# Fitting a nanobody to the ribosomal silencing factor RsfS

Our target is RsfS, the ribosomal silencing factor, from an unclassified member of the Gammaproteobacteria. The site we are looking at spans strands, helices and loops, and offers aromatic rings and leucines alongside several acidic side chains.

Here is the target sequence: MNKKLNNLIKKNLEEVKAIDTKILDLSKIDAFTEQLIVTTGTSKPHISAISKKITEELKKNKIKVYGFEGRGSKDWVLIDLGEVVLNIMSSSARELYDLESLWDPNL

And here is our starting binder, a nanobody of 121 residues: DVQLQESGGGSVQAGGSLTLSCTASGLLSRYSIMGWYRQAPGKERELIATINSYGNTKYKDSVQGRFIITRDNTGDNTKSTVTLQMNRLKPEDTAVYYCNTVGPGNTGGTWGQGTRVTVSS

Here is the predicted structure of the unmutated complex.
Amino acid sequence: MNKKLNNLIKKNLEEVKAIDTKILDLSKIDAFTEQLIVTTGTSKPHISAISKKITEELKKNKIKVYGFEGRGSKDWVLIDLGEVVLNIMSSSARELYDLESLWDPNL
Amino acid sequence: DVQLQESGGGSVQAGGSLTLSCTASGLLSRYSIMGWYRQAPGKERELIATINSYGNTKYKDSVQGRFIITRDNTGDNTKSTVTLQMNRLKPEDTAVYYCNTVGPGNTGGTWGQGTRVTVSS
């Protein structure tokens, strides 16, 4: 688990007022990433602001972004950092697709 | 554009089995979720099973243990097939079954036309 990357992401999500951030540790299963982070934005502009803040801070810290899906979406933006995959979602999309349950190793 | 083609619906007696299939053609995100919904007459559409591109599944309690969802993707994610094996069918499973795929930037999803399943007592 990369504590430095996690702390950077958590700090910056708090600064842009992302809501209900959850971190799922996938390191003990053979998953596509080590961690899944899910957080909530309240609107399309808020989701855009969250994704902009995160990508700017990653660039400042020279952290490679492997993928960026859903740019401009009002419901679901995904940023792939390799060891971490960050999901920025509306509350409605988060409830409907329930990524936390889908990836929970205890289910 | 992603296109969905569904098959496998029909009529069966209670206790029987049916297999539904859905083929998604077109480029899907490797983070896409495919799933099955159903809508019985006079009822709201309900999500019954989902599967991500890595094979992780989730089931509604009413079908857990009886239905099995599986997914097979091409290596470049241009074709994905999702199968719903429905076992020990009950009359309350009678519904139109819909396939759906969603992903980052496509949360409204793409829907199939639906396939009718009728379970007689």

Every structure and every effect on binding that I describe is computed rather than measured. Residues are numbered sequentially along each chain, not by an antibody scheme. Each step makes one replacement in the best binder so far, which I call the current lead.

## CDR3 on the strands, and the flank of CDR2

We begin in CDR3 with Pro104→Gly. Honestly, this mutant looks like a large setback in the prediction. The binder's proline rests against Glu69, Trp76 and Leu78 on the target's strands, and with glycine there, the nanobody cannot be placed with any confidence. Glycine gives up both a nonpolar ring and a restraint on the backbone, and either loss could matter.

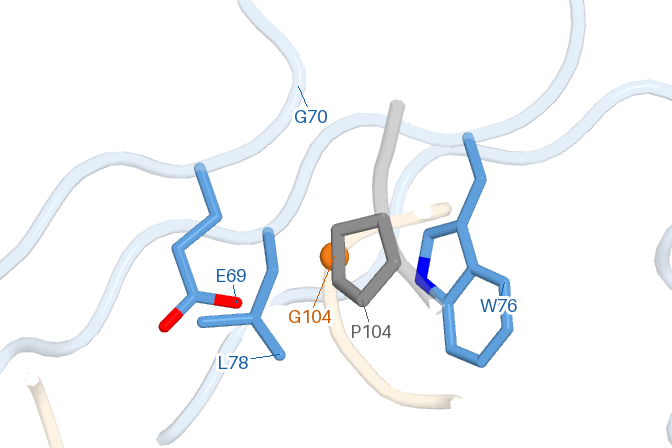
Binder Pro104→Gly beside target Glu69, Trp76 and Leu78, with the old side chain in gray, the new residue in orange and the target's residues in blue. In every panel, a dashed line is a polar contact in that particular model; only those that persist from model to model count as bonds in the text.

Next door, it would seem that Gly103→Glu leaves predicted affinity where it was. Glycine only grazes the target's Trp76, and glutamate does no more. The added side chain finds no real partner, and we stay with the starting design.

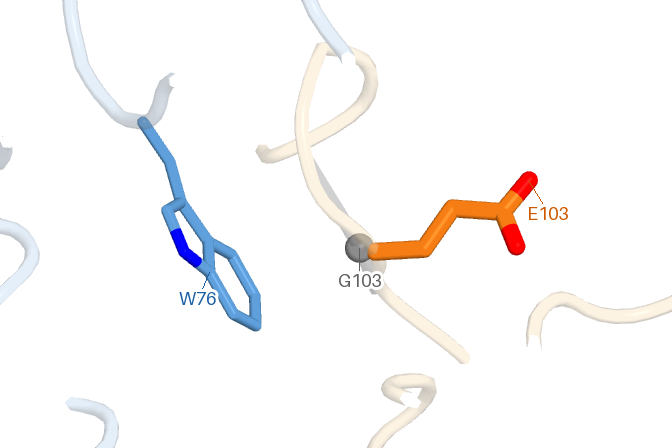
Binder Gly103→Glu next to target Trp76.

Over in CDR2, modelled binding after Thr57→Phe is on par with that of the current lead. Both residues just brush the target's Leu102, so the large ring finds little to cover. Meanwhile, the binder's Asn52 loses its packing against that leucine. We keep threonine.

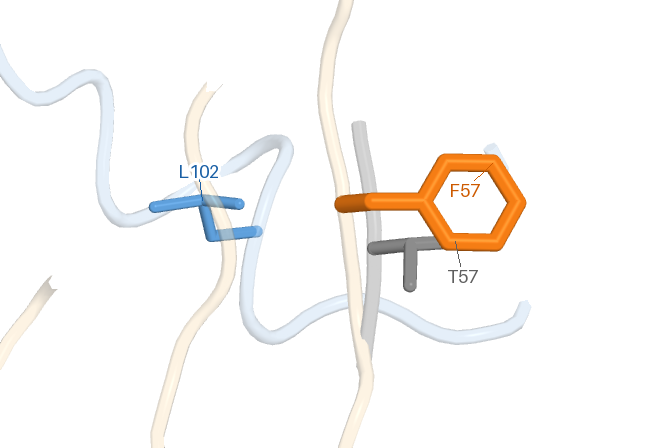
Binder Thr57→Phe near target Leu102.

Back in CDR3, the Pro104→Asn variant is predicted to perform worse than the current lead. Asparagine still lies against the target's Trp76 and adds a hydrogen bond to its backbone, but gives up proline's contacts with target Glu69 and Leu78. The binder's Arg30 also picks up target Phe32 and the backbone of Gly82. Apparently these gains cannot make up for the fit of the proline ring.

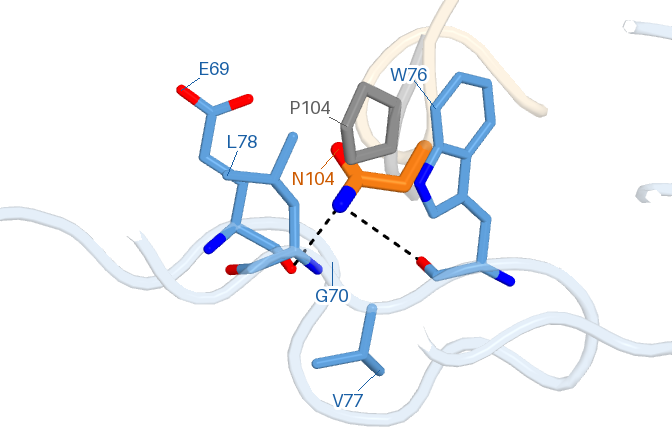
Binder Pro104→Asn with target Glu69, Trp76 and Leu78.

Now take Asn56→Gly in CDR2. Relative to the current lead, it strengthens the computed association. Asparagine only skims the target's Leu102 and Trp103, and glycine keeps just a faint touch on Leu102. Elsewhere, the binder's Arg30 settles against target Phe32. The local contacts don't explain the gain, though glycine may let the loop turn more comfortably. We carry Gly56 forward.

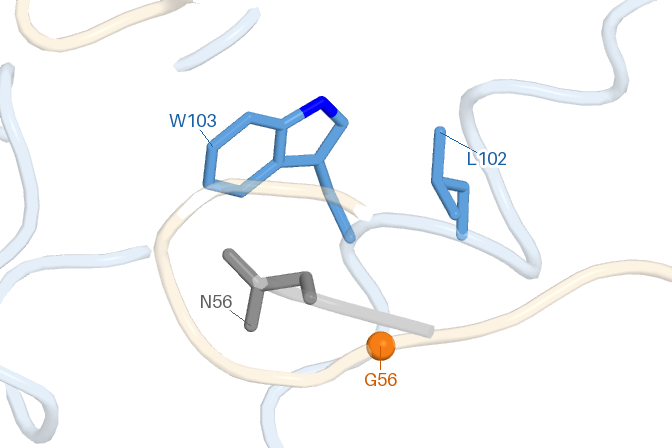
Binder Asn56→Gly beside target Leu102 and Trp103.

## CDR1 and CDR2, from the target's Phe32 loop to its Leu102 helix

In CDR1, we try Arg30→Lys, and frankly the prediction looks like a wash. Where arginine leans on the target's Phe32, lysine forms a salt bridge with target Asp80. The binder's Tyr31 also moves its hydrogen bond from target Glu69 to Asp80. One set of interactions seems to be worth about as much as the other, and arginine stays.

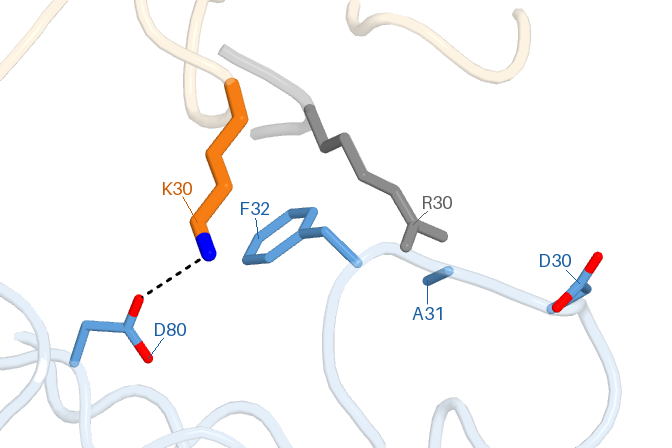
Binder Arg30→Lys with target Phe32 and Asp80.

It appears that Thr57→Val, in CDR2, leaves expected affinity about the same. Valine has threonine's branched shape without the hydroxyl, and makes the same glancing contact with target Leu102. Farther off, the binder's Leu47 meets target Leu96, and the binder's Gly105 gains a backbone hydrogen bond with target Trp76, with no clear net benefit. The lead is unchanged.

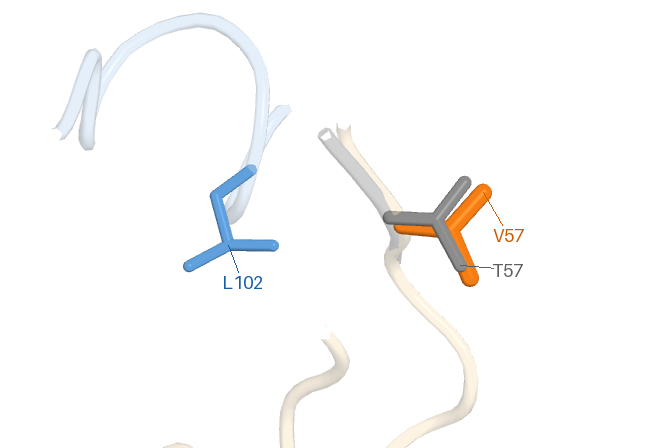
Binder Thr57→Val near target Leu102.

One residue back, predicted binding after Gly56→Phe is worse than that of the current lead. Glycine hardly reaches the target's Leu102, whereas phenylalanine presses against target Ile29, Leu102, Trp103 and Pro105. The backbone bond between binder Gly105 and target Trp76 appears too. So the contacts alone would mislead you here. Since glycine also beats asparagine, I suspect this position benefits from small size or backbone freedom.

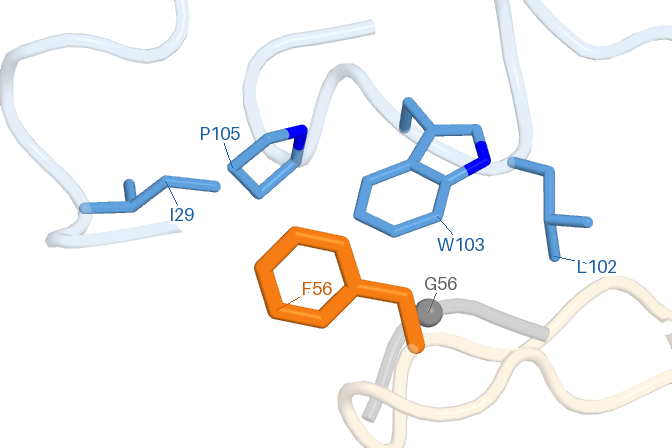
Binder Gly56→Phe among target Ile29, Leu102, Trp103 and Pro105.

In CDR1, the Ile33→Leu variant performs on par with the current lead in the model. Isoleucine sits against the target's Leu102. Leucine turns to the neighbouring Trp103, while the binder's Thr50 takes over on Leu102. This hydrophobic stretch of helix stays covered either way, which may explain the tie, and we keep isoleucine.

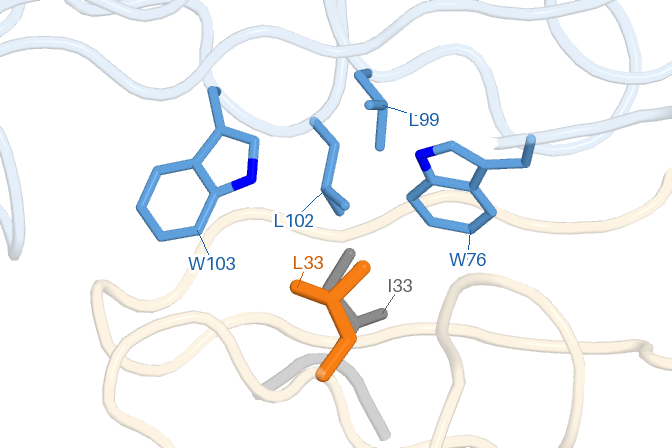
Binder Ile33→Leu with target Trp76, Leu99, Leu102 and Trp103.

Compared with the current lead, Ile51→Val in CDR2 does not appreciably alter the predicted association. Each side chain has only marginal contact with target Leu102, so losing a carbon costs little interface. Elsewhere, binder Ser29 takes over hydrogen bonding to target Glu69, binder Tyr31 shifts to target Asp80 and Val85, and binder Leu47 leaves target Tyr97. We do not adopt the valine.

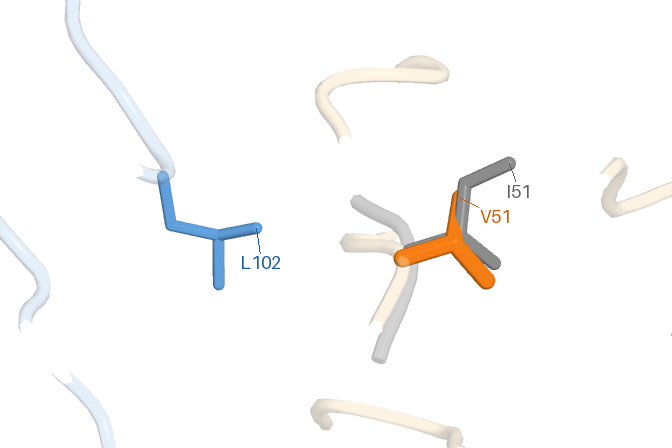
Binder Ile51→Val near target Leu102.

Staying in CDR2, we come to Ser53→Gly. To be honest, the modelled mutant looks like a move backward. Serine lightly touches the target's Trp103, and glycine has no consistent contact. The binder's Tyr54 moves from target Ile29 to Ala31 and the backbone of Phe32, while binder Tyr31 trades target Glu69 for Asp80. So faint a lost contact is a thin explanation, and serine may instead help hold the loop's shape.

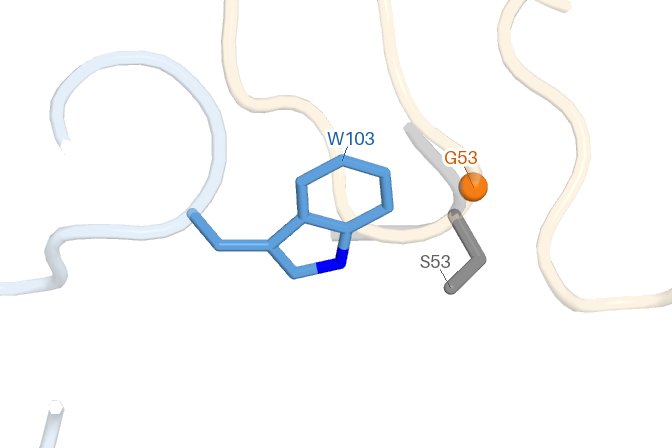
Binder Ser53→Gly beside target Trp103.

Returning to CDR1, it would seem that Ile33→Trp leaves computed affinity lower. Tryptophan lies against the target's Tyr97 instead of Leu102, and the whole nanobody shifts. The binder's Tyr54 gains target Phe32 and Leu36, but binder Asn52 loses its hydrogen bond to the backbone of target Leu102, and binder Leu47 comes off Tyr97. My reading is that the indole is too bulky to fit without displacing its neighbours.

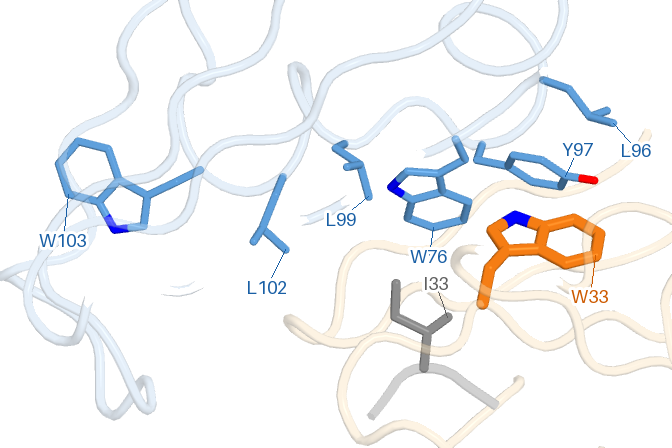
Binder Ile33→Trp among target Trp76, Tyr97, Leu102 and Trp103.

At the same position, binding after Ile33→Pro is predicted to be far worse than that of the current lead. Proline keeps target Leu102 and even adds Trp103. Earlier in the loop, however, binder Arg30 loses target Phe32, and binder Tyr31 loses both its packing and its hydrogen bond with target Glu69. Proline restricts the backbone and has no amide hydrogen, so it may distort CDR1 even while making good nonpolar contacts itself.

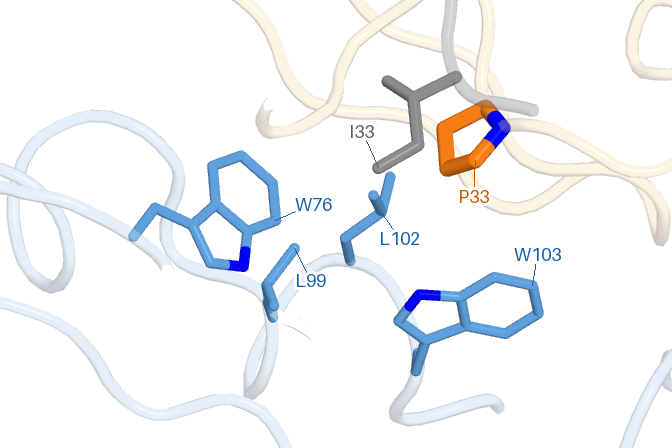
Binder Ile33→Pro with target Trp76, Leu99, Leu102 and Trp103.

## The tips of CDR2 and CDR3

Against the target, the CDR2 variant Tyr54→Gln is expected to perform about as well as the current lead. Tyrosine rests on the target's Ile29, while glutamine finds target Ala31 and Trp103. An aromatic ring seems to be optional here, but with nothing gained, tyrosine stays.

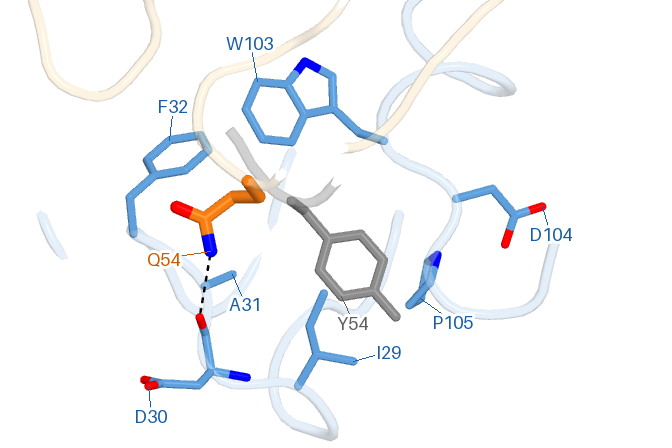
Binder Tyr54→Gln near target Ile29, Ala31 and Trp103.

In CDR3, Pro104→Ser greatly weakens the modelled association relative to the current lead. Serine hydrogen bonds to the target's Glu69 and contacts Glu69, Trp76 and Val77, but it loses proline's hold on target Leu78. Glycine, asparagine and serine have now all fallen short. That suggests proline supplies a rigid, nonpolar shape for which a hydrogen bond is a poor substitute.

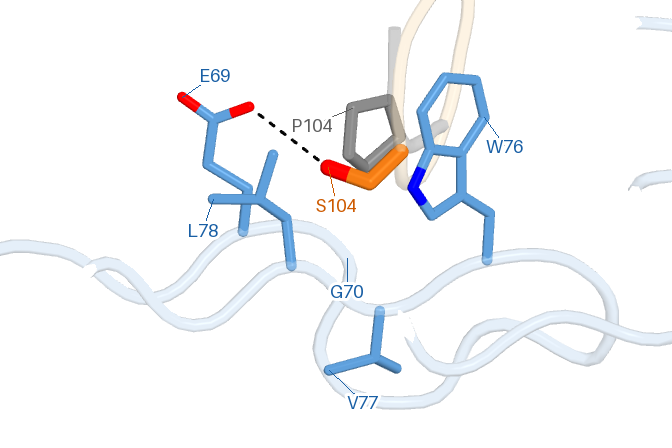
Binder Pro104→Ser with target Glu69, Trp76, Val77 and Leu78.

Then we have Tyr54→Lys in CDR2, which honestly looks like a draw in the calculation. In place of tyrosine's contact with target Ile29, lysine lies against target Trp103 and hydrogen bonds to the backbone of target Asp30. As with glutamine, a long polar side chain appears able to find other partners. The lead keeps tyrosine.

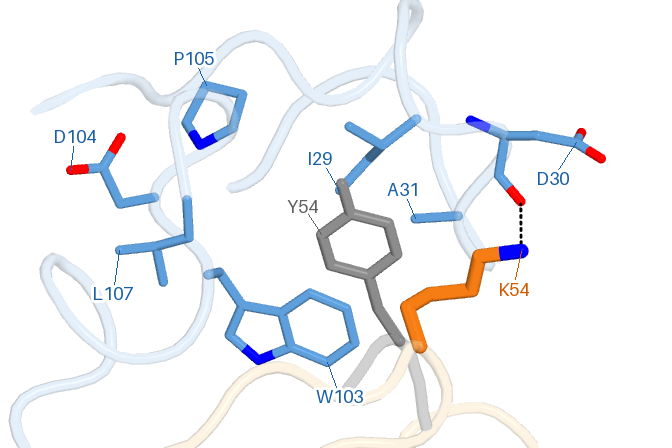
Binder Tyr54→Lys near target Ile29, Asp30 and Trp103.

## Around the target's Trp76

We revisit Gly103→Glu in CDR3, now on the lead that carries Gly56. It would seem to leave predicted affinity higher. Glutamate, like glycine, still only grazes target Trp76, so the changes lie elsewhere. The binder's Ile33 gains target Trp76 and Tyr97, and binder Tyr31 switches its hydrogen bond from target Glu69 to Asp80. Binder Leu47 and Tyr54 let go of target Tyr97 and Ile29, respectively.

Remember that this replacement makes no clear difference in the starting design. Its benefit may be indirect and depend on Gly56, since glutamate's own contacts don't account for it. We carry Glu103 forward.

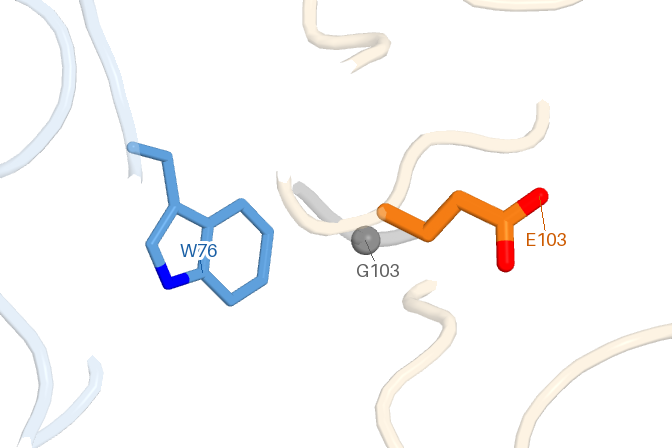
Binder Gly103→Glu beside target Trp76.

In CDR1, computed binding after Tyr31→Ile is better than that of the current lead. Tyrosine contacts the target's Phe32 and Leu78 and hydrogen bonds to its Asp80. Isoleucine gives up that bond, keeps both nonpolar partners, and adds target Leu36, Trp76 and Trp103. Nearby, binder Ser29 gains a hydrogen bond to target Glu69. A compact, branched hydrocarbon probably nestles into this hydrophobic cluster better than a long ring whose hydroxyl needs a polar partner. We keep Ile31.

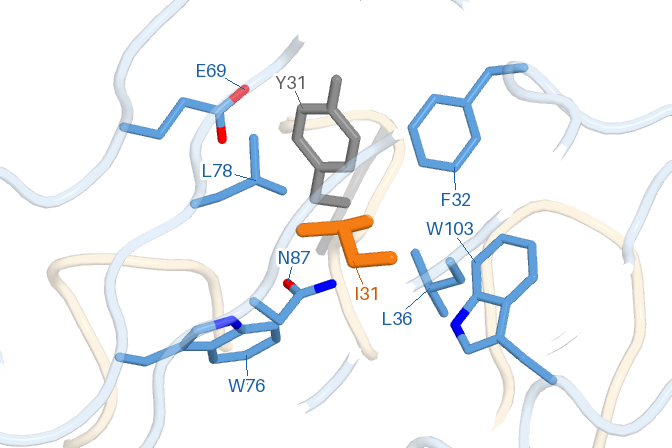
Binder Tyr31→Ile among target Phe32, Leu36, Trp76, Leu78 and Trp103.

## The interface as a whole

The best design is Tyr31→Ile/Asn56→Gly/Gly103→Glu. It is predicted to bind far better than the start, and its interface is modelled with confidence.

Here is its sequence: DVQLQESGGGSVQAGGSLTLSCTASGLLSRISIMGWYRQAPGKERELIATINSYGGTKYKDSVQGRFIITRDNTGDNTKSTVTLQMNRLKPEDTAVYYCNTVEPGNTGGTWGQGTRVTVSS

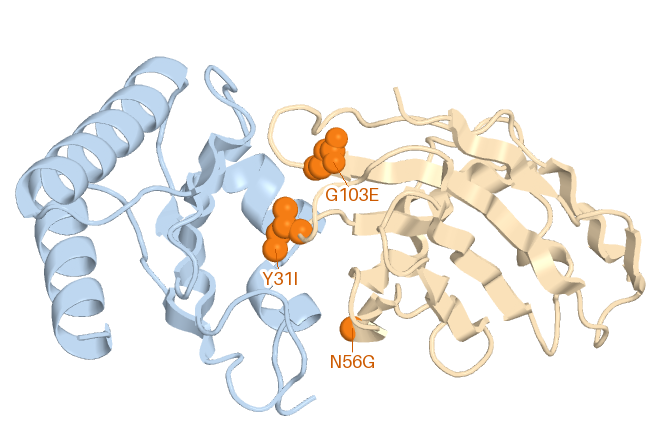
The final complex, with the target in pale blue, the binder in pale orange and the binder's Tyr31→Ile/Asn56→Gly/Gly103→Glu replacements as orange spheres.

So what does RsfS want from a binder? The predictions favor compact nonpolar side chains at the centre. Isoleucine at binder position 31 fills the cluster around target Phe32, Leu78 and Trp103. Isoleucine or leucine at 33 covers the target's helix, and proline at 104 sits on target Glu69, Trp76 and Leu78.

Polar contacts surround that centre in the final model, although no step replaces the following residues to test them. Binder Gly105 and Asn52 hydrogen bond to the backbones of target Trp76 and Leu102, binder Ser29 and Thr107 bond to target Glu69 and Asp75, and binder Lys58 forms a salt bridge with target Asp98.

At the binder's edges, the predictions favor serine at 53, glycine at 56 and, alongside that glycine, glutamate at 103. They are indifferent to the replacements tried at 30, 51, 54 and 57. They argue against tryptophan or proline at 33, glycine at 53 and phenylalanine at 56, and against trading Pro104 for a flexible or polar residue.